# Designing a nanobody against a Lysobacter glyoxalase-like protein

The target is a glyoxalase-like domain-containing protein from an unclassified Lysobacter.

Target sequence: MTQLSAAAVMFVDNVDRISAFYRGVAAMTVVHADDEHVVLEAAGFQLIVHAIRYSDAGETTTYPLREDGCIKLCLPVSDIDTARSVAVGLGGELWPPEREWQARGVRVCDGRDPEGNVFQLRQSVS

Starting nanobody: EVQLVESGGGLVQAGGSLRLSCVASGITISNNILAWYRQPPGNERDWVATITETETYYADSVKGRFTVSRDNAKNTLYLQMNSLEPEDTATYYCWDADSYIWGQGTLVTVSS

Predicted complex (target, then binder):
């Protein structure tokens, strides 16, 4: 039986660093890895972290925040407070607690990954 | 059952060194994302160092003095702490991001 998961492909400069970030922060599982991409999975969703073939990878040491992206990853986590500490340790950050919001039993916090991509974490509060 | 047990803490004079160990049982940690955190008395738990399969990261306050490493054959995470300062006094915890398990902590006291 073949089951297809919903997926997104994310093109990044450093596949190892970005995949480690989402693996650690959002507790995603590595289901495939090679020189060009890593496939992460959680909750029936796959995030495909793929190398940019024409990137200036290795020349970029800082990344501006990419607030104008047309798509934002929204990933479930069990504990935003733990994820905040983990994010710092993997080269990104979550916004401070006063920028969190809550609706319908879901606590929400945005953050940035090591390459400046904005993402969101969601935690059930019940 | 997954378990992380820290050891190697103790009392040390400023300028001294300690090596902390975190032994994992119930899982193999050889490619896991592992980290050290510390909690100074009366304060929040702060990140210290992270090791991934390919990289290491350090908090600014410990760069150049602390080194994180792992020994896959012994299923153990290490933190080598050199040039210790009184501000390094804290309970040190190891963390396995892949299993979301914390250790129980080991106390480090740095006297002036």
């Amino acid at each position: 039986m073949t089951q297809l998961s919903a997926a997104a492909v994310m093109f990044v400069d450093n596949v190892d660093r970005i995949s480690a970030f989402y693996r650690g922060v959002a507790a995603m599982t590595v289901v495939h890895a090679d020189d060009e991409h890593v496939v992460l999975e959680a909750a029936g969703f796959q995030l495909i972290v793929h190398a940019i073939r024409y990137s200036d990878a290795g020349e970029t040491t800082t990344y501006p925040l990419r607030e104008d992206g047309c798509i934002k990853l929204c990933l479930p986590v069990s504990d935003i407070d733990t994820a905040r500490s983990v994010a710092v340790g993997l080269g990104g950050e979550l916004w401070p607690p006063e920028r969190e919001w809550q609706a319908r039993g879901v606590r929400v916090c945005d953050g940035r990954d090591p390459e400046g991509n904005v993402f969101q974490l969601r935690q059930s509060v019940s | 059952e997954v378990q992380l047990v820290e050891s190697g803490g103790g009392l040390v004079q400023a300028g001294g060194s300690l090596r902390l160990s975190c032994v994992a049982s119930g899982i193999t940690i050889s490619n896991n994302i592992l980290a050290w955190y510390r909690q100074p008395p009366g304060n929040e738990r702060d990140w210290v160092a992270t090791i991934t399969e390919t990289e290491t990261y350090y908090a600014d306050s410990v760069k150049g003095r602390f080194t994180v490493s792992r020994d896959n054959a012994k299923n153990t995470l290490y933190l080598q702490m050199n040039s210790l300062e009184p501000e390094d006094t804290a309970t040190y915890y190891c963390w396995d991001a892949d299993s979301y398990i914390w250790g129980q902590g080991t106390l480090v006291t740095v006297s002036s």

Every structure and effect on binding described here is a computational prediction, with nothing measured.

## CDR1 and CDR2 against the target helices

Under I33S, interaction with the target is predicted to be strongly disfavoured. In the starting design, our first baseline, CDR1 residue I33 rests against target A20, R23 and L90. With serine, the nanobody has no reliable placement, plausibly because a small polar side chain cannot cover this largely nonpolar patch.

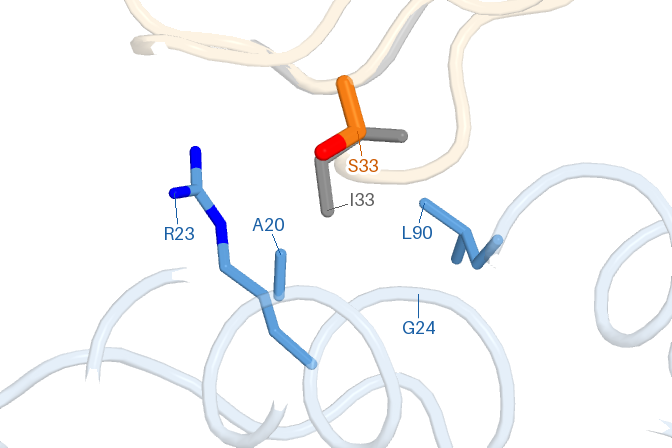
I33S overlaid on the baseline pose, with the old side chain gray, the new one orange and target A20, R23, G24 and L90 blue. Dashes in these pictures mark polar contacts in a single prediction; some don't hold up in repeat predictions, and the text doesn't count them.

The computed outcome of E55A is no real change in binding, so the baseline stays. CDR2 loses its salt bridge to target R17, and binder I33 loses contact with target L90. Neither seems essential here.

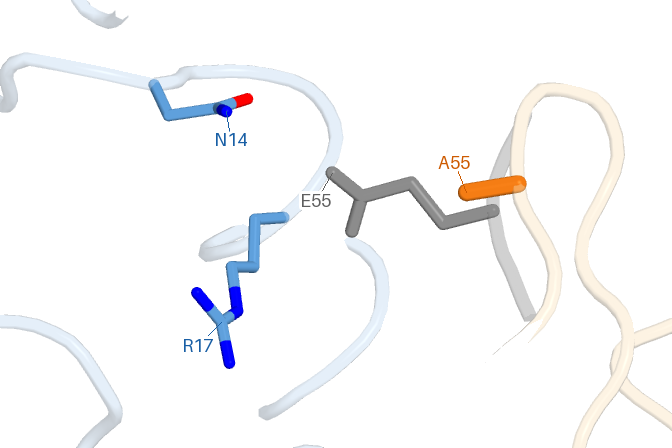
E55A beside target N14 and R17.

Should the binder carry T50D, its predicted affinity falls sharply. T50 in CDR2 hydrogen-bonds to the backbone of target G89, whereas the mutant cannot be placed with confidence. Aspartate lacks threonine's hydroxyl donor, and its charge is probably costly to bury.

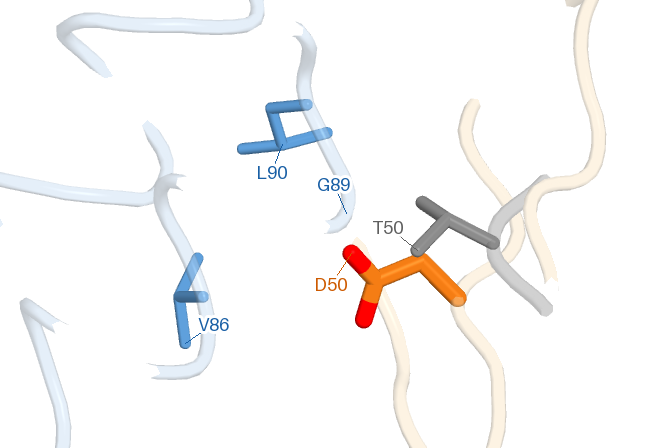
T50D near target V86, G89 and L90.

On this prediction, I33Q makes binding much weaker. The packing against target A20, R23 and L90 gives way to an uncertain binding mode. Glutamine has more bulk than serine, so size alone seems insufficient.

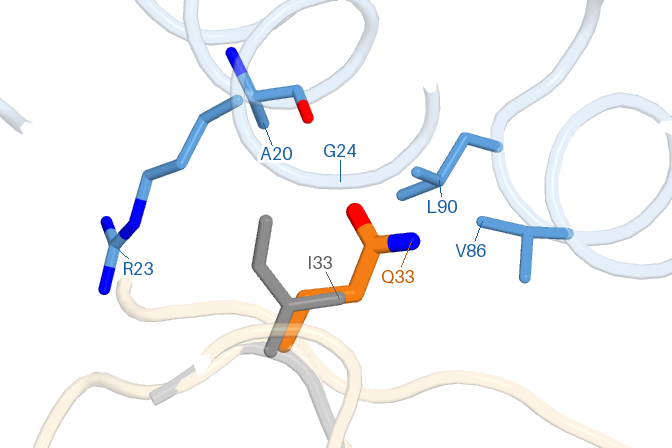
I33Q overlaid on the baseline pose, among target A20, R23, G24, V86 and L90.

## Side chains in CDR2 and CDR3

The T54K+Y100R mutant gains predicted affinity and becomes the baseline. In CDR2, T54 only grazes target D16, while K54 lies against it and forms a salt bridge. In CDR3, R100 keeps the tyrosine's packing with target A27 and its hydrogen bond to the G24 backbone, but loses the one to V25. The new charge pair is an appealing explanation, though neither substitution is tested alone.

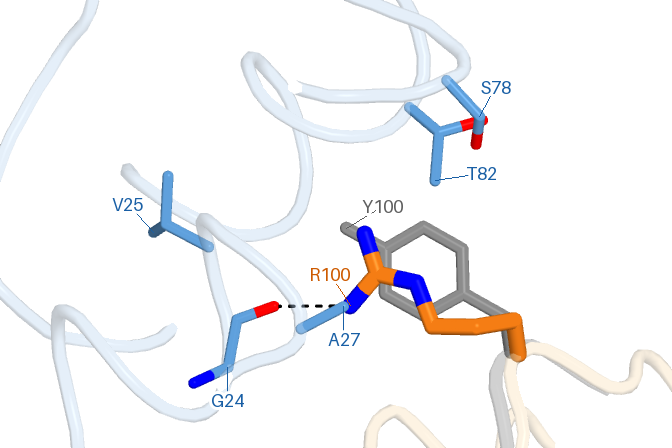
Y100R with target G24, V25, A27, S78 and T82.

With R100K, the modelled interaction is disfavoured, and arginine stays. Lysine loses the hydrogen bond to target G24 and scarcely reaches A27. Since the charge is unchanged, arginine's reach and broad hydrogen-bonding group are likely what lysine lacks.

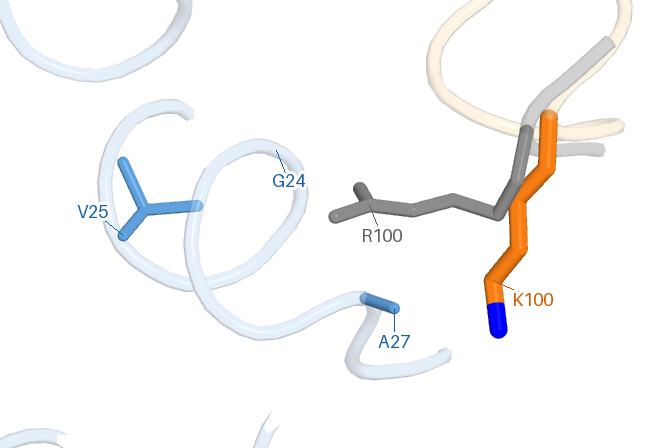
R100K beside target G24, V25 and A27.

## The surface around target A20 and G89

The expected result of I33M is a large loss of binding. In this baseline I33 contacts target A20 and R23, and methionine adds G24 and L90. Elsewhere, however, binder Y37 and T50 lose their hydrogen bonds to the backbones of target S85 and G89, and binder E55 loses its bridge to R17. The longer side chain may fit only by shifting the surrounding interface.

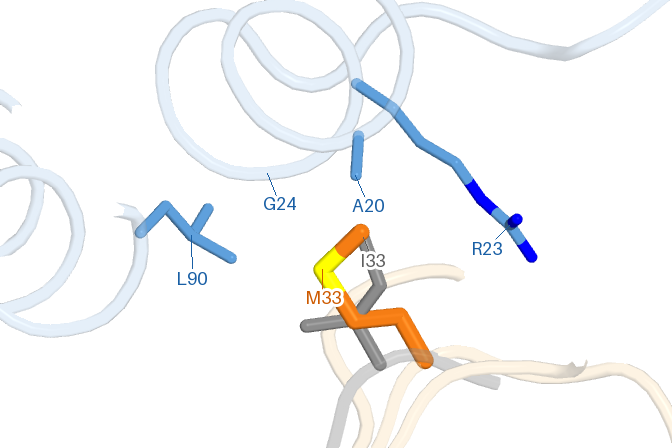
I33M among target A20, R23, G24 and L90.

If the binder carries I33K, its computed affinity drops steeply. Isoleucine's contacts with target A20 and R23 are replaced by no dependable arrangement at all. Lysine would put a positive charge on a nonpolar patch beside an arginine, which likely explains the loss.

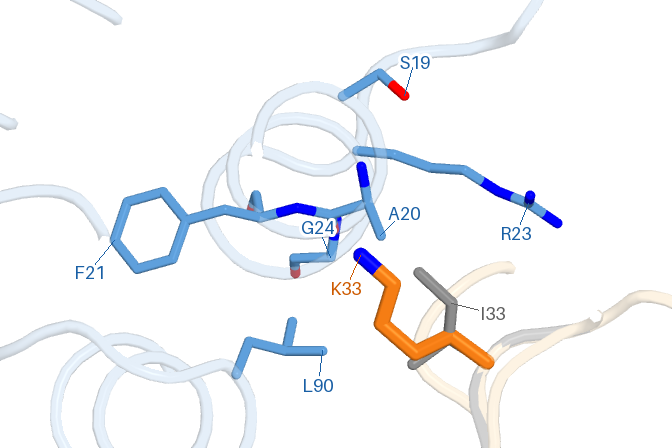
I33K overlaid on the baseline pose, with target residues including A20, R23, G24 and L90.

T50V is predicted to make binding far weaker. Valine has nearly threonine's shape and still touches target G89, but cannot hydrogen-bond to it through its side chain. Binder Y37 also loses its bond to the target S85 backbone. Together with T50D, this points to the hydroxyl as the important feature.

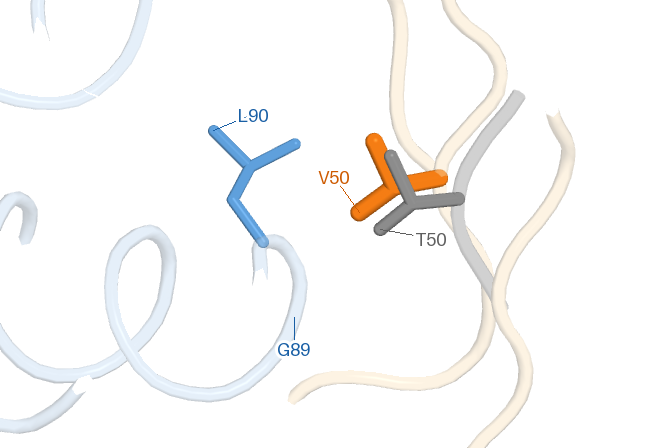
T50V next to target G89 and L90.

The Y57N mutant gains affinity in the prediction and is carried forward. CDR2 residue Y57 hydrogen-bonds to target R17 in the starting design, but in the current baseline it only brushes R17, G89 and L90. Asparagine merely skims G89, so the contacts do not explain the gain.

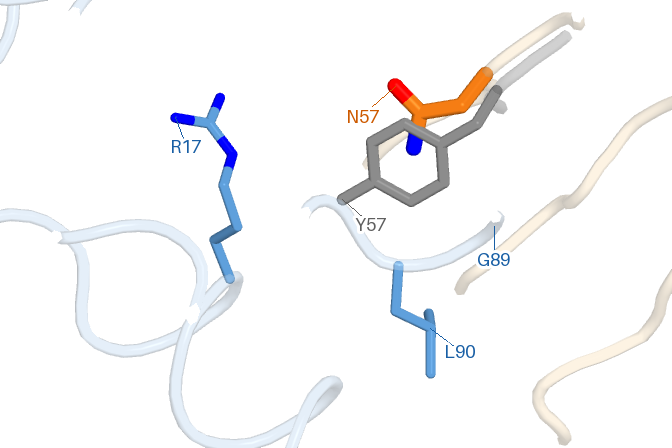
Y57N near target R17, G89 and L90.

## Around the target's R23 and R17

Under N32Y, interaction is computed to be disfavoured. Both side chains at this CDR1 position make only glancing contact with target R23. The ring adds no useful contact, and the cause of the loss is unclear.

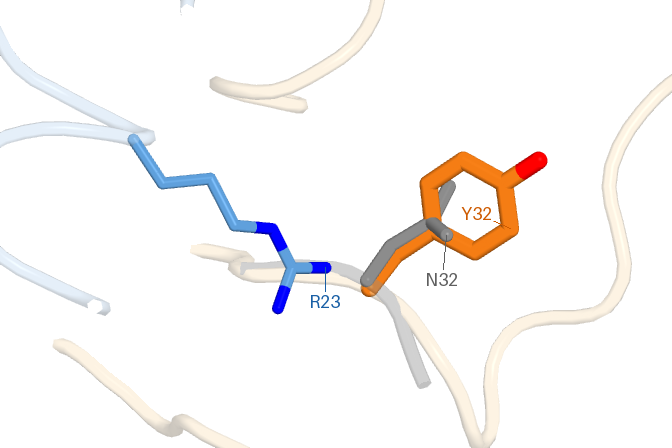
N32Y beside target R23.

The predicted outcome of I33D+D98M is a severe loss of binding. In the baseline, I33 packs against target A20, R23 and L90, and D98 in CDR3 forms a salt bridge with R23. The mutant finds no convincing position on the target. The other I33 mutants suggest that aspartate could be enough to cause this, leaving the cost of D98M unknown.

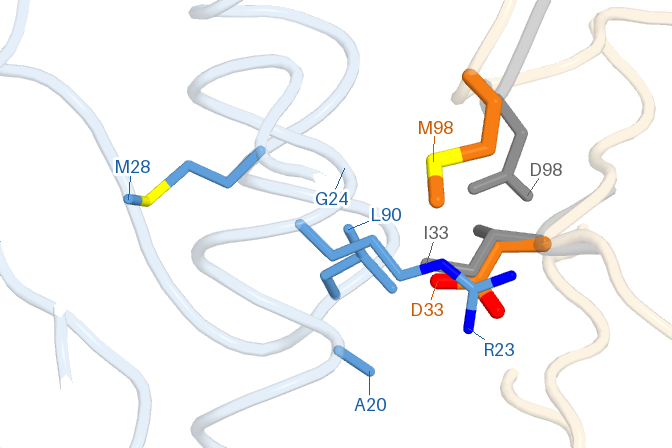
I33D+D98M overlaid on the baseline pose, with target A20, R23, G24, M28 and L90.

Should the binder carry E55L+N57K, its expected affinity falls. L55 trades the salt bridge with target R17 for packing against it, while K57 lightly touches target V88, G89 and G91. Binder Y37 gains a hydrogen bond to the target V86 backbone. Since E55A is tolerated in an earlier baseline, the missing bridge alone is an unlikely cause, but the two substitutions cannot be separated.

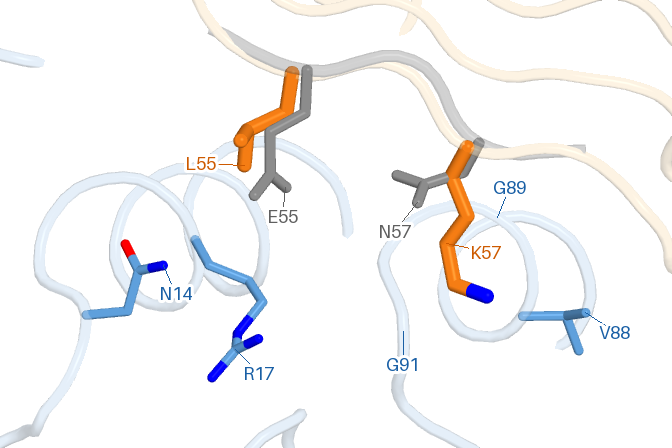
E55L+N57K with target N14, R17, V88, G89 and G91.

## CDR3 and the CDR1 backbone

On this prediction, A97Y makes binding stronger, and it joins the baseline. Alanine hardly reaches target G24, whereas tyrosine packs against G24, V86 and L90 and hydrogen-bonds to the V86 backbone. The ring probably fills unused space between the helices while offering a polar group to the main chain. Framework residue Y37 also changes partners, leaving target S85 to pack against V86 and bond to the backbones of V86 and G89.

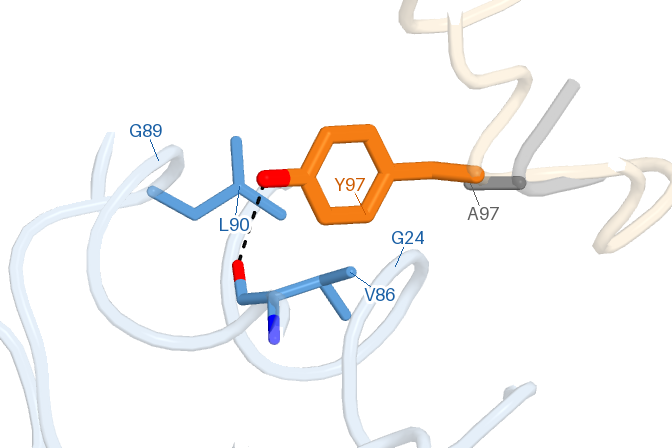
A97Y among target G24, V86, G89 and L90.

The W95F mutant roughly keeps its predicted affinity, and the baseline retains tryptophan. Either ring sits against target T82 and V86, suggesting that a smaller aromatic surface is enough at this CDR3 position.

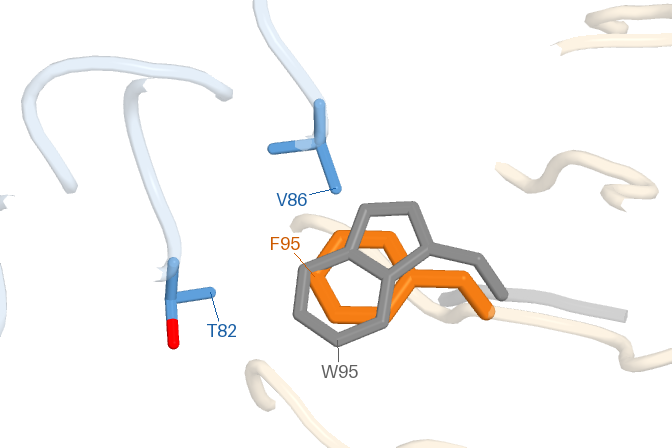
W95F beside target T82 and V86.

With D98W+R100T, the modelled interaction is heavily disfavoured. The baseline's D98 pairs with target R23, and its R100 bonds to the target G24 backbone and lies against A27. The mutant yields no trustworthy complex. Lost charge pairing, added bulk at 98 or shorter reach at 100 could each contribute.

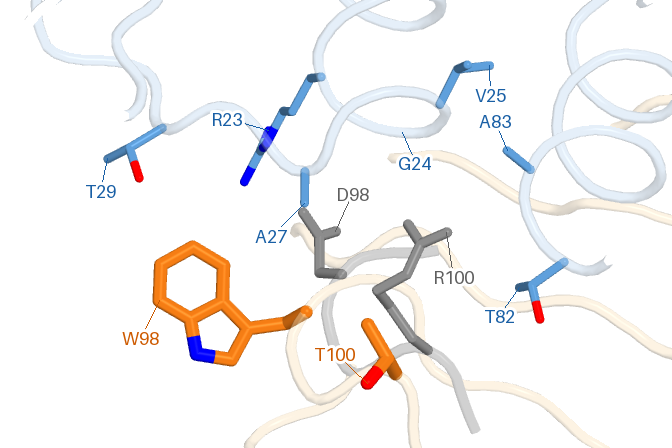
D98W+R100T with target residues including R23, G24, V25 and A27.

The computed outcome of N31D is essentially unchanged binding, so asparagine stays. Both versions of this CDR1 residue make a backbone hydrogen bond to target R23, which may be why the side-chain swap matters little.

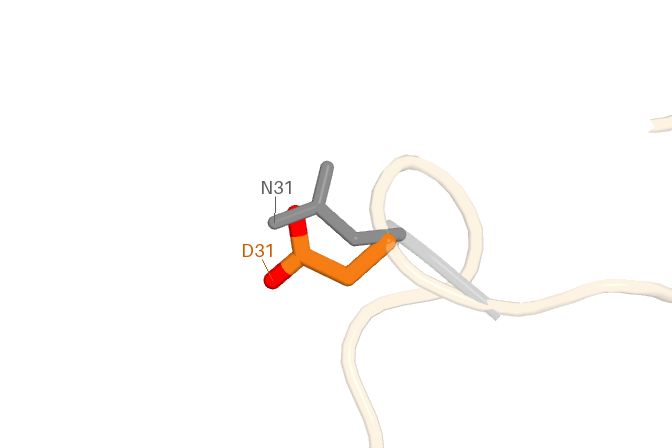
N31D, with no target residue close enough to be drawn.

## The assembled interface

The best design is T54K+Y57N+A97Y+Y100R, predicted to bind far better than the starting nanobody and with a confidently modelled interface.

Final sequence: EVQLVESGGGLVQAGGSLRLSCVASGITISNNILAWYRQPPGNERDWVATITEKETNYADSVKGRFTVSRDNAKNTLYLQMNSLEPEDTATYYCWDYDSRIWGQGTLVTVSS

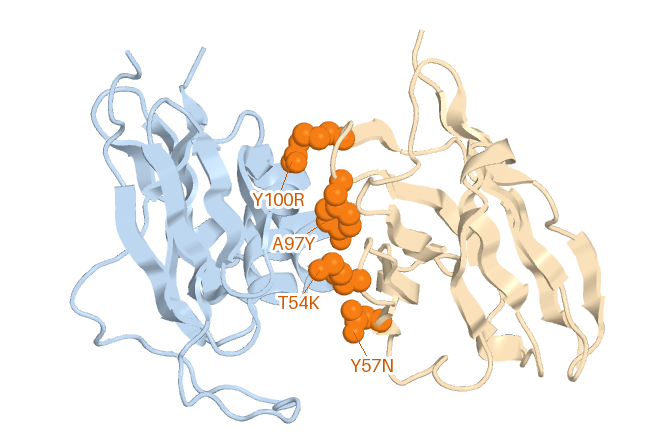
The whole final complex, with the target pale blue, the binder pale orange and side chains that differ from the start as orange spheres.

The predictions favour keeping binder I33 and T50 above all. Isoleucine suits the patch formed by target A20, R23 and L90, where smaller, polar, charged and even longer nonpolar replacements all fare much worse. Position 50 appears to need a compact, neutral hydrogen-bond donor for the target G89 backbone.

They also favour aromatic side chains along the target helix from T82 to L90. These are tyrosine at binder position 97 and tryptophan or phenylalanine at 95, alongside framework Y37, W47 and W102, which make contact but are never varied. The preferred design pairs binder K54 with target D16 and binder D98 with target R23, although neither pair is tested in isolation. Arginine is preferred to lysine at 100, facing the target G24 backbone, and asparagine to tyrosine at 57.

Binder positions 31 and 55 show some latitude. The predictions argue against replacing I33, removing the T50 hydroxyl, putting tyrosine at 32, and the combinations E55L+N57K and D98W+R100T.